# An antibody Fv against a RelE/ParE family toxin

The target was a type II toxin-antitoxin system RelE/ParE family toxin from Bacteroidota, possibly a single domain of it.

Target sequence: MSFEVIALRPFQRDLKRLLKKYPSLKKDVATLGAVLERDPFIGKSLGKDCYKVRLSITSKGRGKSGGGRVITHVHVAGDTVHLLALYDKAERDTLSDKELEQLLSWIPA

Starting Fv: VH: QVQLQQWGAGLLKPSETLSLTCAVYGGSLKRKIDSWIRQPPGKGLEWIGEILKGVIIIYNPSLKSRVTMSVDTSKNQFSLKVSSVTAADTAVYFCARTVSPRGRDYVWGKGTTVTVSS VL: QSVLTQPPSASGTPGQRVSISCSGSSSDLGDNGVWWYQQLPGTAPKLLIFKDNKRPSGVPDRFSGSKSGTSASLAISGLRSEDEADYYCAATDLSSGALVFGTGTKVTVL

Modelled complex:
Amino acid sequence: MSFEVIALRPFQRDLKRLLKKYPSLKKDVATLGAVLERDPFIGKSLGKDCYKVRLSITSKGRGKSGGGRVITHVHVAGDTVHLLALYDKAERDTLSDKELEQLLSWIPA
Amino acid sequence: QVQLQQWGAGLLKPSETLSLTCAVYGGSLKRKIDSWIRQPPGKGLEWIGEILKGVIIIYNPSLKSRVTMSVDTSKNQFSLKVSSVTAADTAVYFCARTVSPRGRDYVWGKGTTVTVSS
Amino acid sequence: QSVLTQPPSASGTPGQRVSISCSGSSSDLGDNGVWWYQQLPGTAPKLLIFKDNKRPSGVPDRFSGSKSGTSASLAISGLRSEDEADYYCAATDLSSGALVFGTGTKVTVL
């Protein structure tokens, strides 16, 4: 069984913004998406079925820990992983509980 | 309940192309992840690549230039080709399918022993 | 190029505890999770531990896993002769999406 990976609007906005700085992100996100279909539960648990997952941003520097982060939500009953947010580690380290709740409101009922 | 049967040529000369096929019984290719993994004699496992949902292919970067995987959904089969083989490609080749949301709990084929003459 | 390094061998007498290390980089072993497989002679590998420390149904509780930073460990307590096998860790390299197996550890029961 594999999971379907769905990018929600907040994630799509983040990706559009960051693509201006990091042209490799389309491919980098696609690679992470394929991994998540295989391993939906990777990353550090944030509670509420959400995870903080490392993303390697290839155009940020080869061989360096180029710090991207993706916030995911795993809906087990629907075999679905939602991509909620994408950010550069230089911009921030994590999300507040309030920010996470706002992102969760985008998940269809 | 899912069963995998695999076949292909077991003895090759250097520079030939290895071709292996895996048929899946009791399940469709379309919602699953199907993989090739090899093991040289007396050595460890090496992941070759995977096909997600019969469409998306990810290869081991160290093998990518010589490896092609493909799918025949009408026969519920997936295949591996390794071009320009050398003795280093001598191994048991396994096909495998994920069977759980853990992603790496596989049903394994029985393996195909491939020998490349030195 | 991702490599998960394991000791080539480990041994113990029945009843002893054996531990197998697995070392990698932050891109392999950070928050990505580590899987462990047992391979008995002449057979395909079998999943023992998933996501660092979780056991599938049917795996005895004498098998345990842990992970700290870029290092993971499989422990076999109460060693039995049927535990003589090869053991592999595995993790995903997020930069390529590839699955990486460890170099393998042969466990011998003396």

Every structure and binding outcome described here came from computation, and none from experiment. Numbering is sequential along each chain. Binder residues are marked heavy or light, and all others belong to the target.

The site centred on a target helix carrying A34, V35, E37 and R38, flanked by the N-terminus and the loop beginning at D39. In the starting model, heavy E50 formed a salt bridge with R38, while heavy I33 lay against that arginine and the light G97 backbone hydrogen-bonded to it. Heavy K53 paired with E37, and light W35 rested on D39.

Each candidate was made from, and compared with, the best design so far, called the parent sequence.

## The helix and the surroundings of R38

The first candidate combined heavy L52->Q with light N32->T. The leucine had rested against A34 and E37, and the asparagine had grazed I42. The thing to know about this pair is that it strengthened the predicted interaction, so both changes entered the parent sequence. Heavy Q52 stayed against A34 and hydrogen-bonded to its backbone, while light T32 settled onto I42. An amide can offer a hydrogen bond that leucine cannot, but either change may have supplied the gain.

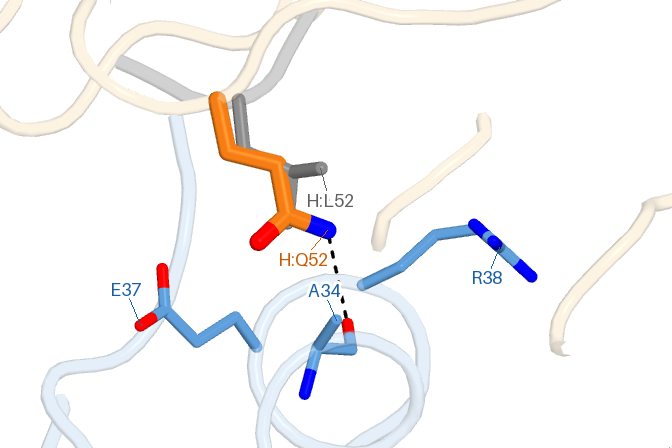
Heavy L52->Q, with the old side chain in gray, the new one in orange and target A34, E37 and R38 in blue. Throughout, dashed lines are the polar contacts of just the one model drawn; the text goes by what most predictions agree on, which may be fewer bonds.

Next came heavy R104->K and light A98->W. Heavy R104 had lain against R38 despite their like charges, and light A98 had only brushed it. Predicted affinity was maintained, and the parent sequence stood. The lysine remained against R38 and formed a salt bridge with D39, while the tryptophan hardly reached R38. Keeping the charge and adding bulk that found no partner probably altered little.

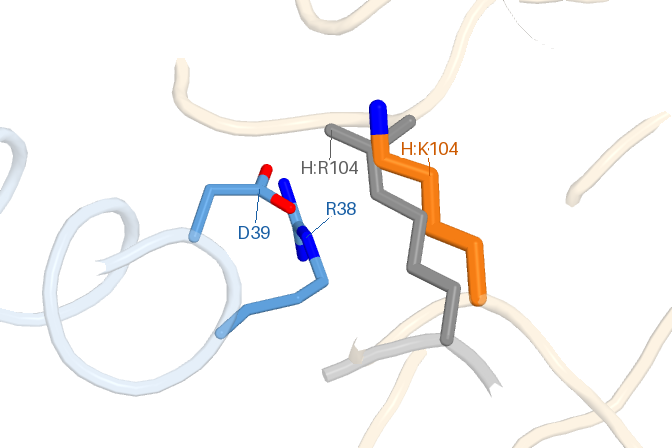
Heavy R104->K beside target R38 and D39.

Heavy K30->F and light L99->V replaced residues in faint contact with M1 and R38, respectively. Bearing these substitutions, the binder was predicted to bind less strongly, and both were dropped. The valine packed against R38 and heavy I56 reached A30, but the phenylalanine found no lasting partner. These contacts did not explain the loss.

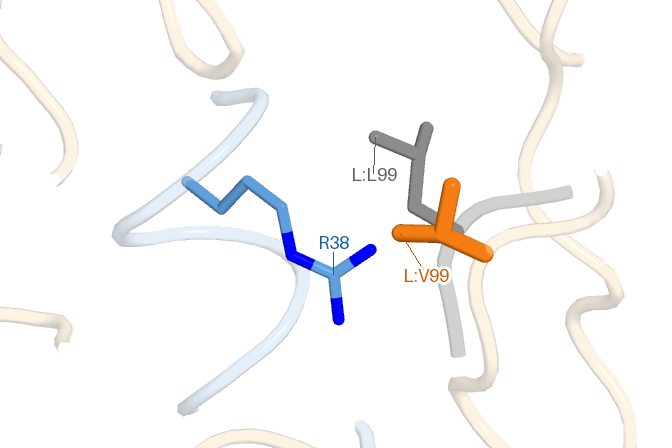
Light L99->V beside target R38.

Heavy I33->E changed a CDR-H1 side chain that lay against both S2 and R38. It was expected to weaken binding greatly and was discarded. No reliable bound arrangement emerged. A glutamate near an arginine can look attractive, but R38 already had heavy E50 as a partner. The change probably traded useful nonpolar packing for a charge that was costly to bury.

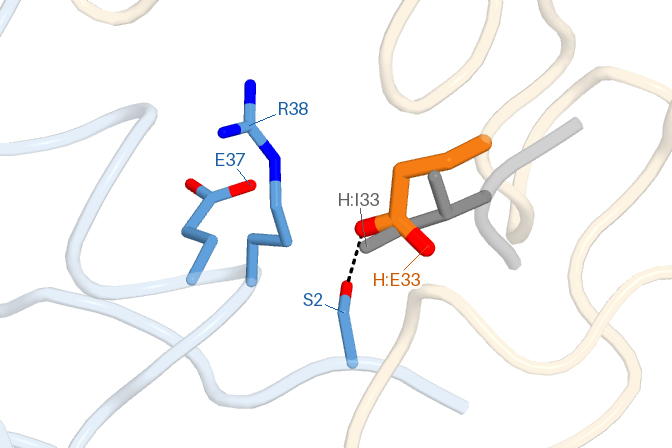
Heavy I33->E with target S2, E37 and R38.

## The light-chain edge

Light S95->Y enlarged a CDR-L3 residue that had skimmed T31 and S56. After this change, predicted affinity held, and the serine stayed. The tyrosine reached T58 and R62, and heavy R104 lost its close approach to the charge of R38. Extra contact at the rim may have been too exposed to water to contribute much.

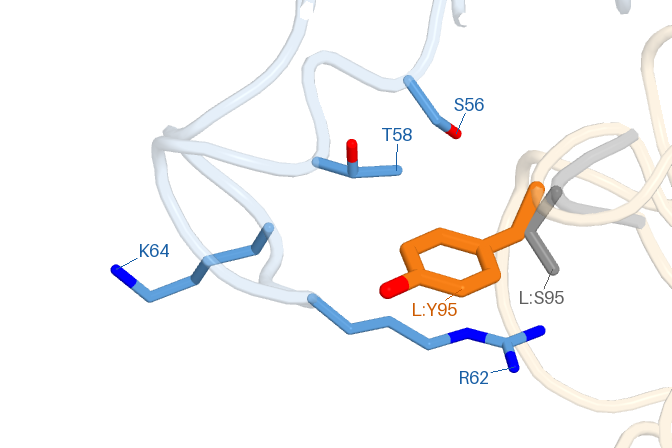
Light S95->Y with target S56, T58, R62 and K64.

Light S27->L and light T32->W both lay in CDR-L1, where the serine had no regular partner and the threonine sat against I42. Computationally, this candidate bound less favorably than the parent sequence and was set aside. The tryptophan spread across L32, V35 and I42, while the leucine stayed clear of the target. A crowded ring or an exposed leucine could have been responsible, though the wider contact alone gave no explanation.

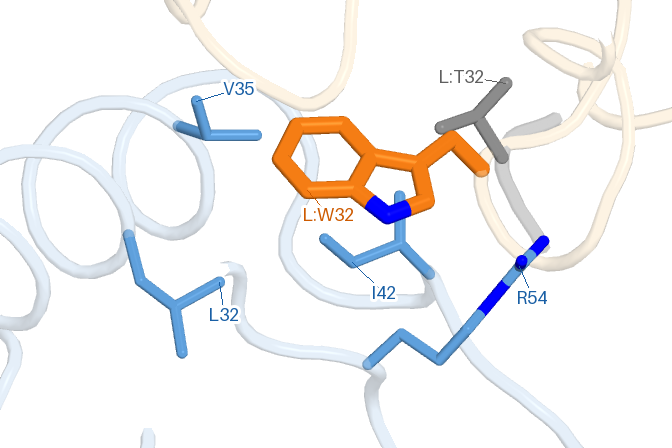
Light T32->W with target L32, V35, I42 and R54.

## Polar contacts across both chains

One candidate carried heavy E50->Y, heavy Q52->Y, light S27->T and light D31->T. Heavy E50 had paired with R38, and heavy Q52 had bonded to the A34 backbone. Light S27 had been free, while light D31 had a salt bridge to R54 and a backbone hydrogen bond to G43. The main point about this set is that it severely weakened the predicted interaction, and it was rejected. The binder could not be placed with confidence. Losing the charged partner of R38 while adding bulky rings beside the helix was a plausible cause, although neither tyrosine was tested alone.

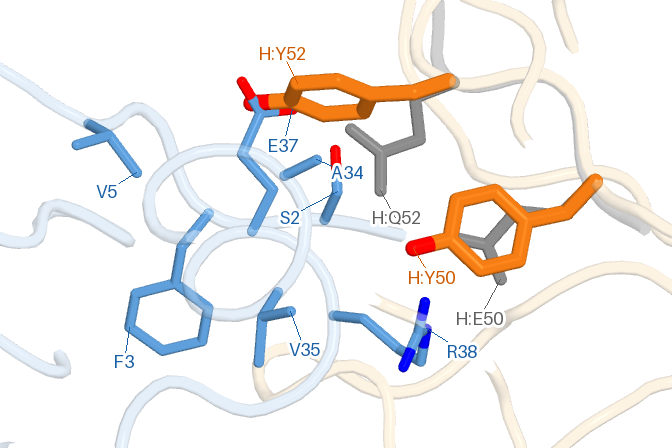
Heavy Q52->Y and heavy E50->Y, laid onto the parent sequence's pose, with target residues including A34, V35, E37 and R38.

Light T92->F and light S95->N followed. The threonine had touched V35 and hydrogen-bonded to R38, whereas the serine had only skirted T31 and S56. Predicted affinity worsened sharply, and neither change was kept. There was no trustworthy pose to inspect. Phenylalanine lacks a hydroxyl and may have been too large for the space beside the helix, but the asparagine could also have contributed.

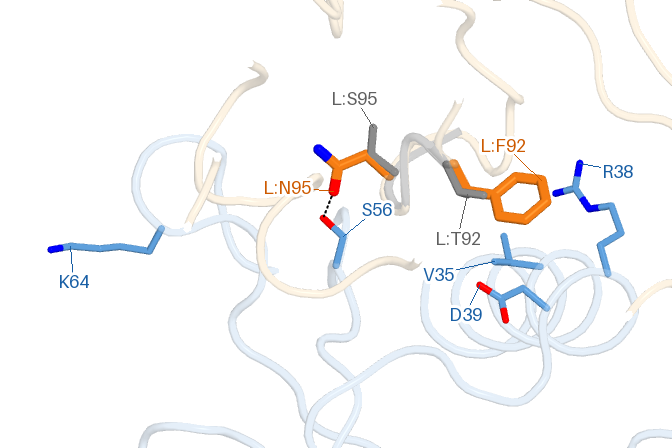
Light T92->F and light S95->N with target V35, R38, D39, S56 and K64.

Another candidate joined heavy K30->F, heavy I56->T, light G33->L and light T92->N. Heavy K30 had grazed M1, heavy I56 had grazed A34 and E37, and light G33 had no stable contact. Only light T92 had been closely engaged, with V35 and R38. With these substitutions, the binder was predicted to bind far less strongly, and the set was dropped. Its position on the target was uncertain. Both candidates that replaced light T92 fared badly, suggesting that its small, hydroxyl-bearing side chain mattered, without isolating it.

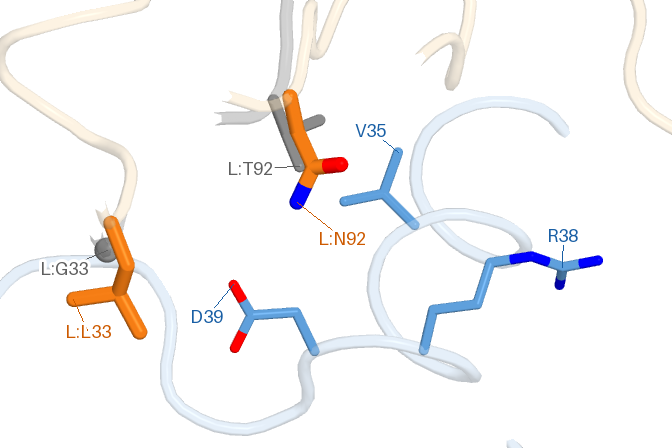
Light T92->N and light G33->L with target V35, R38 and D39.

Heavy R31->N was paired with light L99->D. The arginine had stretched along S2, F3 and E4, forming a salt bridge with E4, and the leucine had just reached R38. The pair was expected to weaken binding greatly and was not retained. Modelling gave no dependable complex. Lost N-terminal contacts might have mattered, as might a new carboxylate in the nonpolar surroundings of R38.

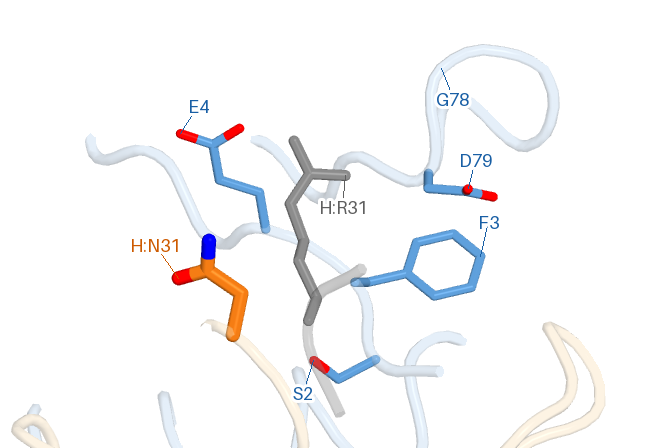
Heavy R31->N, laid onto the parent sequence's pose, with target S2, F3, E4, G78 and D79.

## R54 and the D39 loop

Light S27->T was then tried alone, at a position with no persistent target contact. With this change, computed affinity held, and the parent sequence stayed as it was. The threonine only brushed R54. This made it an unlikely cause of the large loss when it had accompanied the heavy-chain tyrosines.

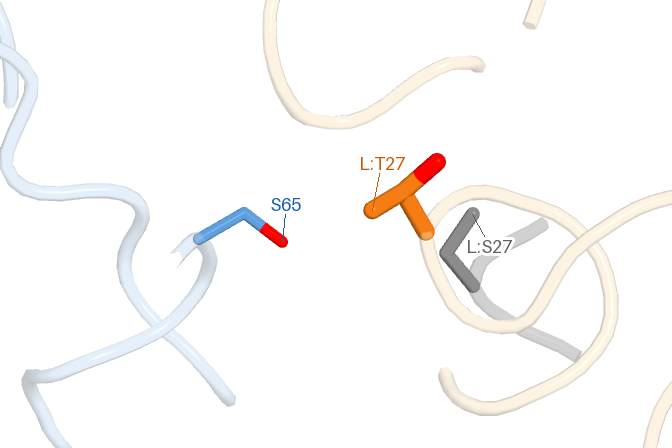
Light S27->T beside target S65.

Light K51->R altered a CDR-L2 lysine that had lightly touched F41 and I42. Computationally, this candidate bound more favorably than the parent sequence and replaced it. The arginine formed a salt bridge with D39 and lay against F41, probably helped by its longer reach and flat guanidinium group. Contacts around R54 also rearranged: it gained hydrogen bonds from light S27 and a salt bridge from light D28, but lost its packing with light D31.

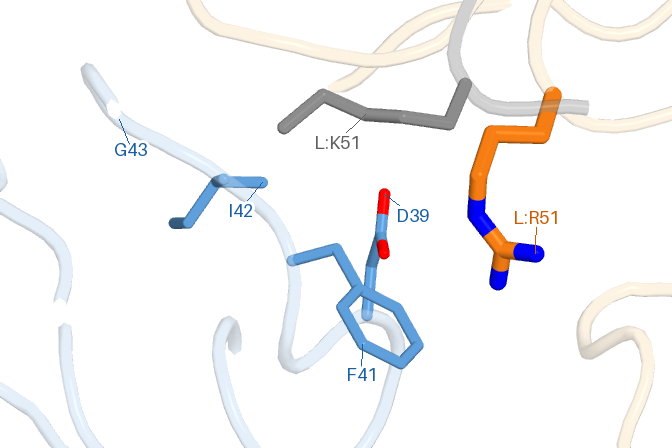
Light K51->R with target D39, F41, I42 and G43.

## The N-terminus and E37

The next candidate combined heavy R31->G, heavy K32->Y, heavy K53->R and light G33->N. Heavy R31 had contacted M1, hydrogen-bonded to S2 and formed salt bridges with E4 and D79. Heavy K32 had no steady partner, heavy K53 had paired with E37, and light G33 had grazed D39. The thing to know about these changes is that together they strengthened the predicted interaction, and all were carried forward.

Heavy G31 kept the backbone-to-backbone bond with S2, and heavy Y32 met M1. Heavy R53 preserved the E37 salt bridge while reaching E4, and light N33 packed against and hydrogen-bonded to D39, which lost its pairing with heavy R104. The heavy R31 side chain was thus dispensable in this setting, perhaps because the new contacts compensated for it.

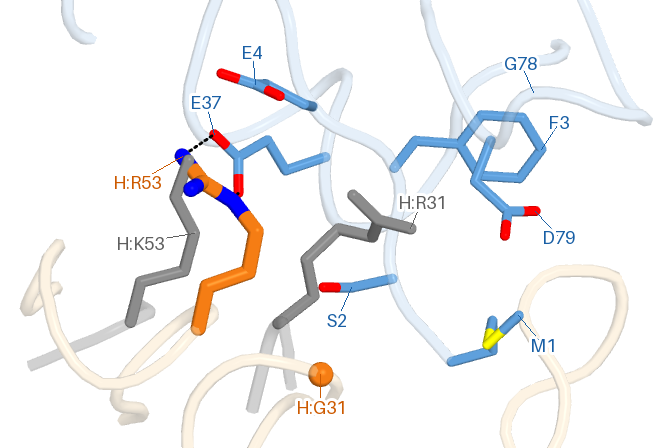
Heavy R31->G and heavy K53->R with target residues including M1, S2, E4, E37 and D79.

Heavy Y32->K reversed one of those changes, removing the ring that rested on M1. Predicted affinity was maintained, and the tyrosine stayed in the parent sequence. The lysine made only glancing contact with M1 and S2, so the preceding gain probably came from among the other three changes.

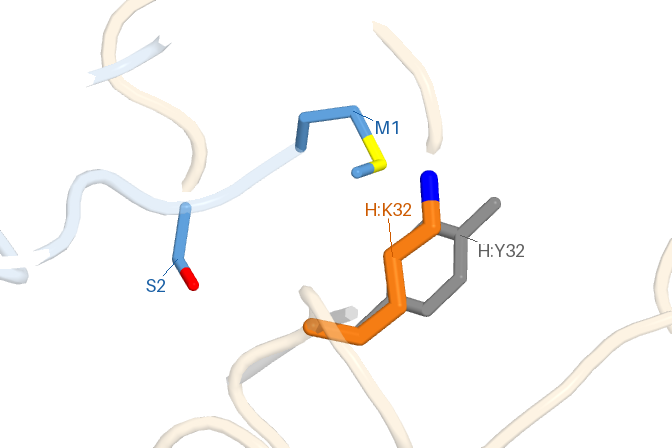
Heavy Y32->K beside target M1 and S2.

Heavy I56->F enlarged a CDR-H2 residue at the fringe of A34 and E37. Bearing this substitution, the binder was predicted to bind far less strongly, and the isoleucine was kept. The ring packed against both residues, but heavy Q52 lost its packing and hydrogen bond with A34, and heavy Y32 left M1. The phenylalanine apparently won its contacts by displacing a more useful neighbour.

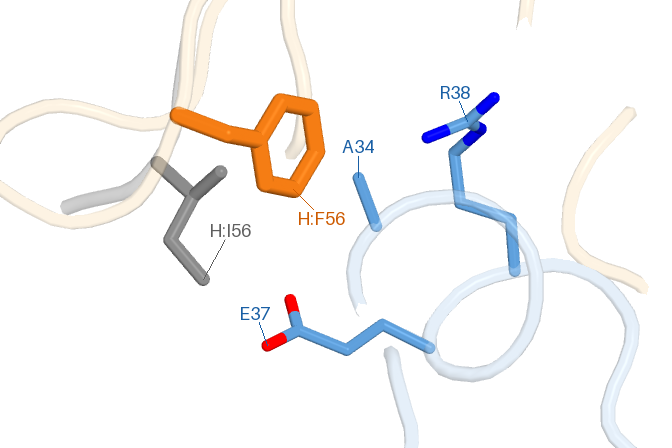
Heavy I56->F with target A34, E37 and R38.

Heavy R53->V replaced the arginine that lay against E4 and paired with E37. It was expected to weaken binding greatly and was rejected. The valine made no lasting contact, the binder shifted, and heavy G31, Y32 and I33 lost contacts with the target's N-terminus. A long, positive side chain, whether lysine or arginine, seemed to hold this side of the interface in place.

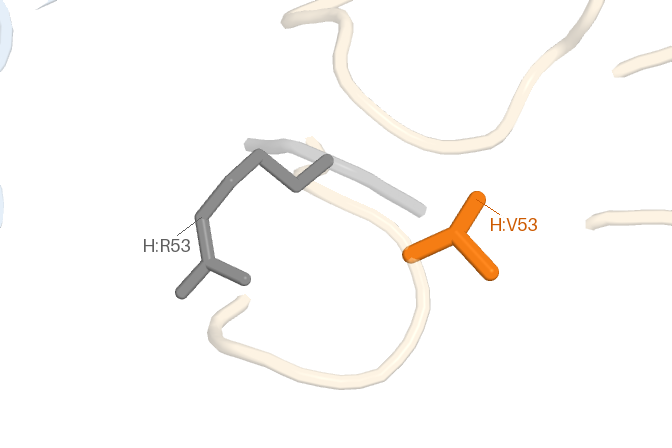
Heavy R53->V, with the old binder laid onto the new pose and no target residue near enough to draw.

## The light-chain loops near R54 and T31

Light D31->G came with light S96->T. The aspartate had packed against R54 and formed a salt bridge with it, and the serine had brushed T31. As a result of the pair, predicted affinity increased, and both changes were kept. Light G31 only skimmed I42 and R54, light T96 remained marginal at T31, and the light S26 backbone gained a hydrogen bond to R54. Glycine may have let CDR-L1 turn its backbone toward the arginine, though neither change was tested separately.

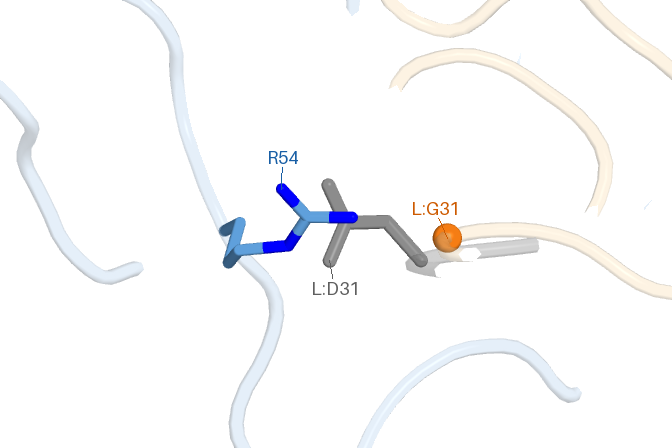
Light D31->G beside target R54.

## The whole interface

That candidate was the best overall, with a confidently modelled interface and far better predicted binding than the start. It carried heavy R31->G, K32->Y, L52->Q and K53->R, together with light D31->G, N32->T, G33->N, K51->R and S96->T.

Final Fv: VH: QVQLQQWGAGLLKPSETLSLTCAVYGGSLKGYIDSWIRQPPGKGLEWIGEIQRGVIIIYNPSLKSRVTMSVDTSKNQFSLKVSSVTAADTAVYFCARTVSPRGRDYVWGKGTTVTVSS VL: QSVLTQPPSASGTPGQRVSISCSGSSSDLGGTNVWWYQQLPGTAPKLLIFRDNKRPSGVPDRFSGSKSGTSASLAISGLRSEDEADYYCAATDLSTGALVFGTGTKVTVL

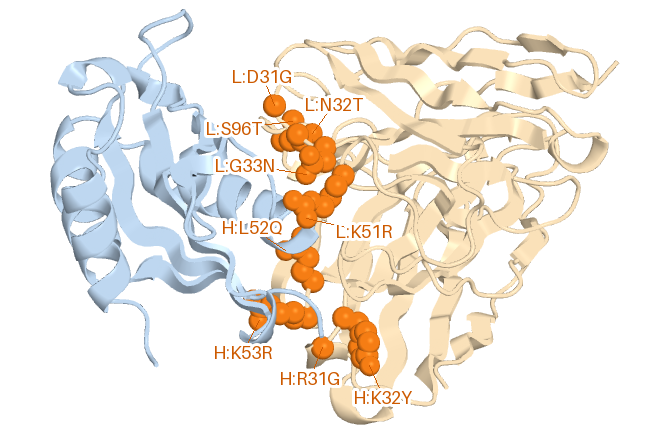
The final complex, with the target in pale blue, the binder in pale orange and side chains that differ from the start as orange spheres.

The predictions favored a binder that surrounded R38 with an acid at heavy 50, nonpolar side chains at heavy 33, light 35 and light 99, and hydrogen bonds from light T92 and the light G97 backbone. Along the helix, they favored a long, positive residue at heavy 53 facing E37, with heavy Q52 bonding to the A34 backbone. At the D39 loop, the preferred design had an amide at light 33, a compact threonine at light 32 against I42, and arginine at light 51. That arginine helped on its own and kept its F41 contact, although its D39 salt bridge was absent from the final model. S2 and R54 took hydrogen bonds from the binder's backbone, with glycine sufficient at position 31 of both chains.

The clearest things to avoid, by prediction, were an acid at heavy 33, an aromatic ring at heavy 56 and a short nonpolar residue at heavy 53. Replacing heavy E50 or light T92 also looked risky, though only combined changes supported that. Larger side chains at the rim often added contacts without improving predicted binding, so the models favored preserving the fit around E37, R38 and D39 over simply covering more surface.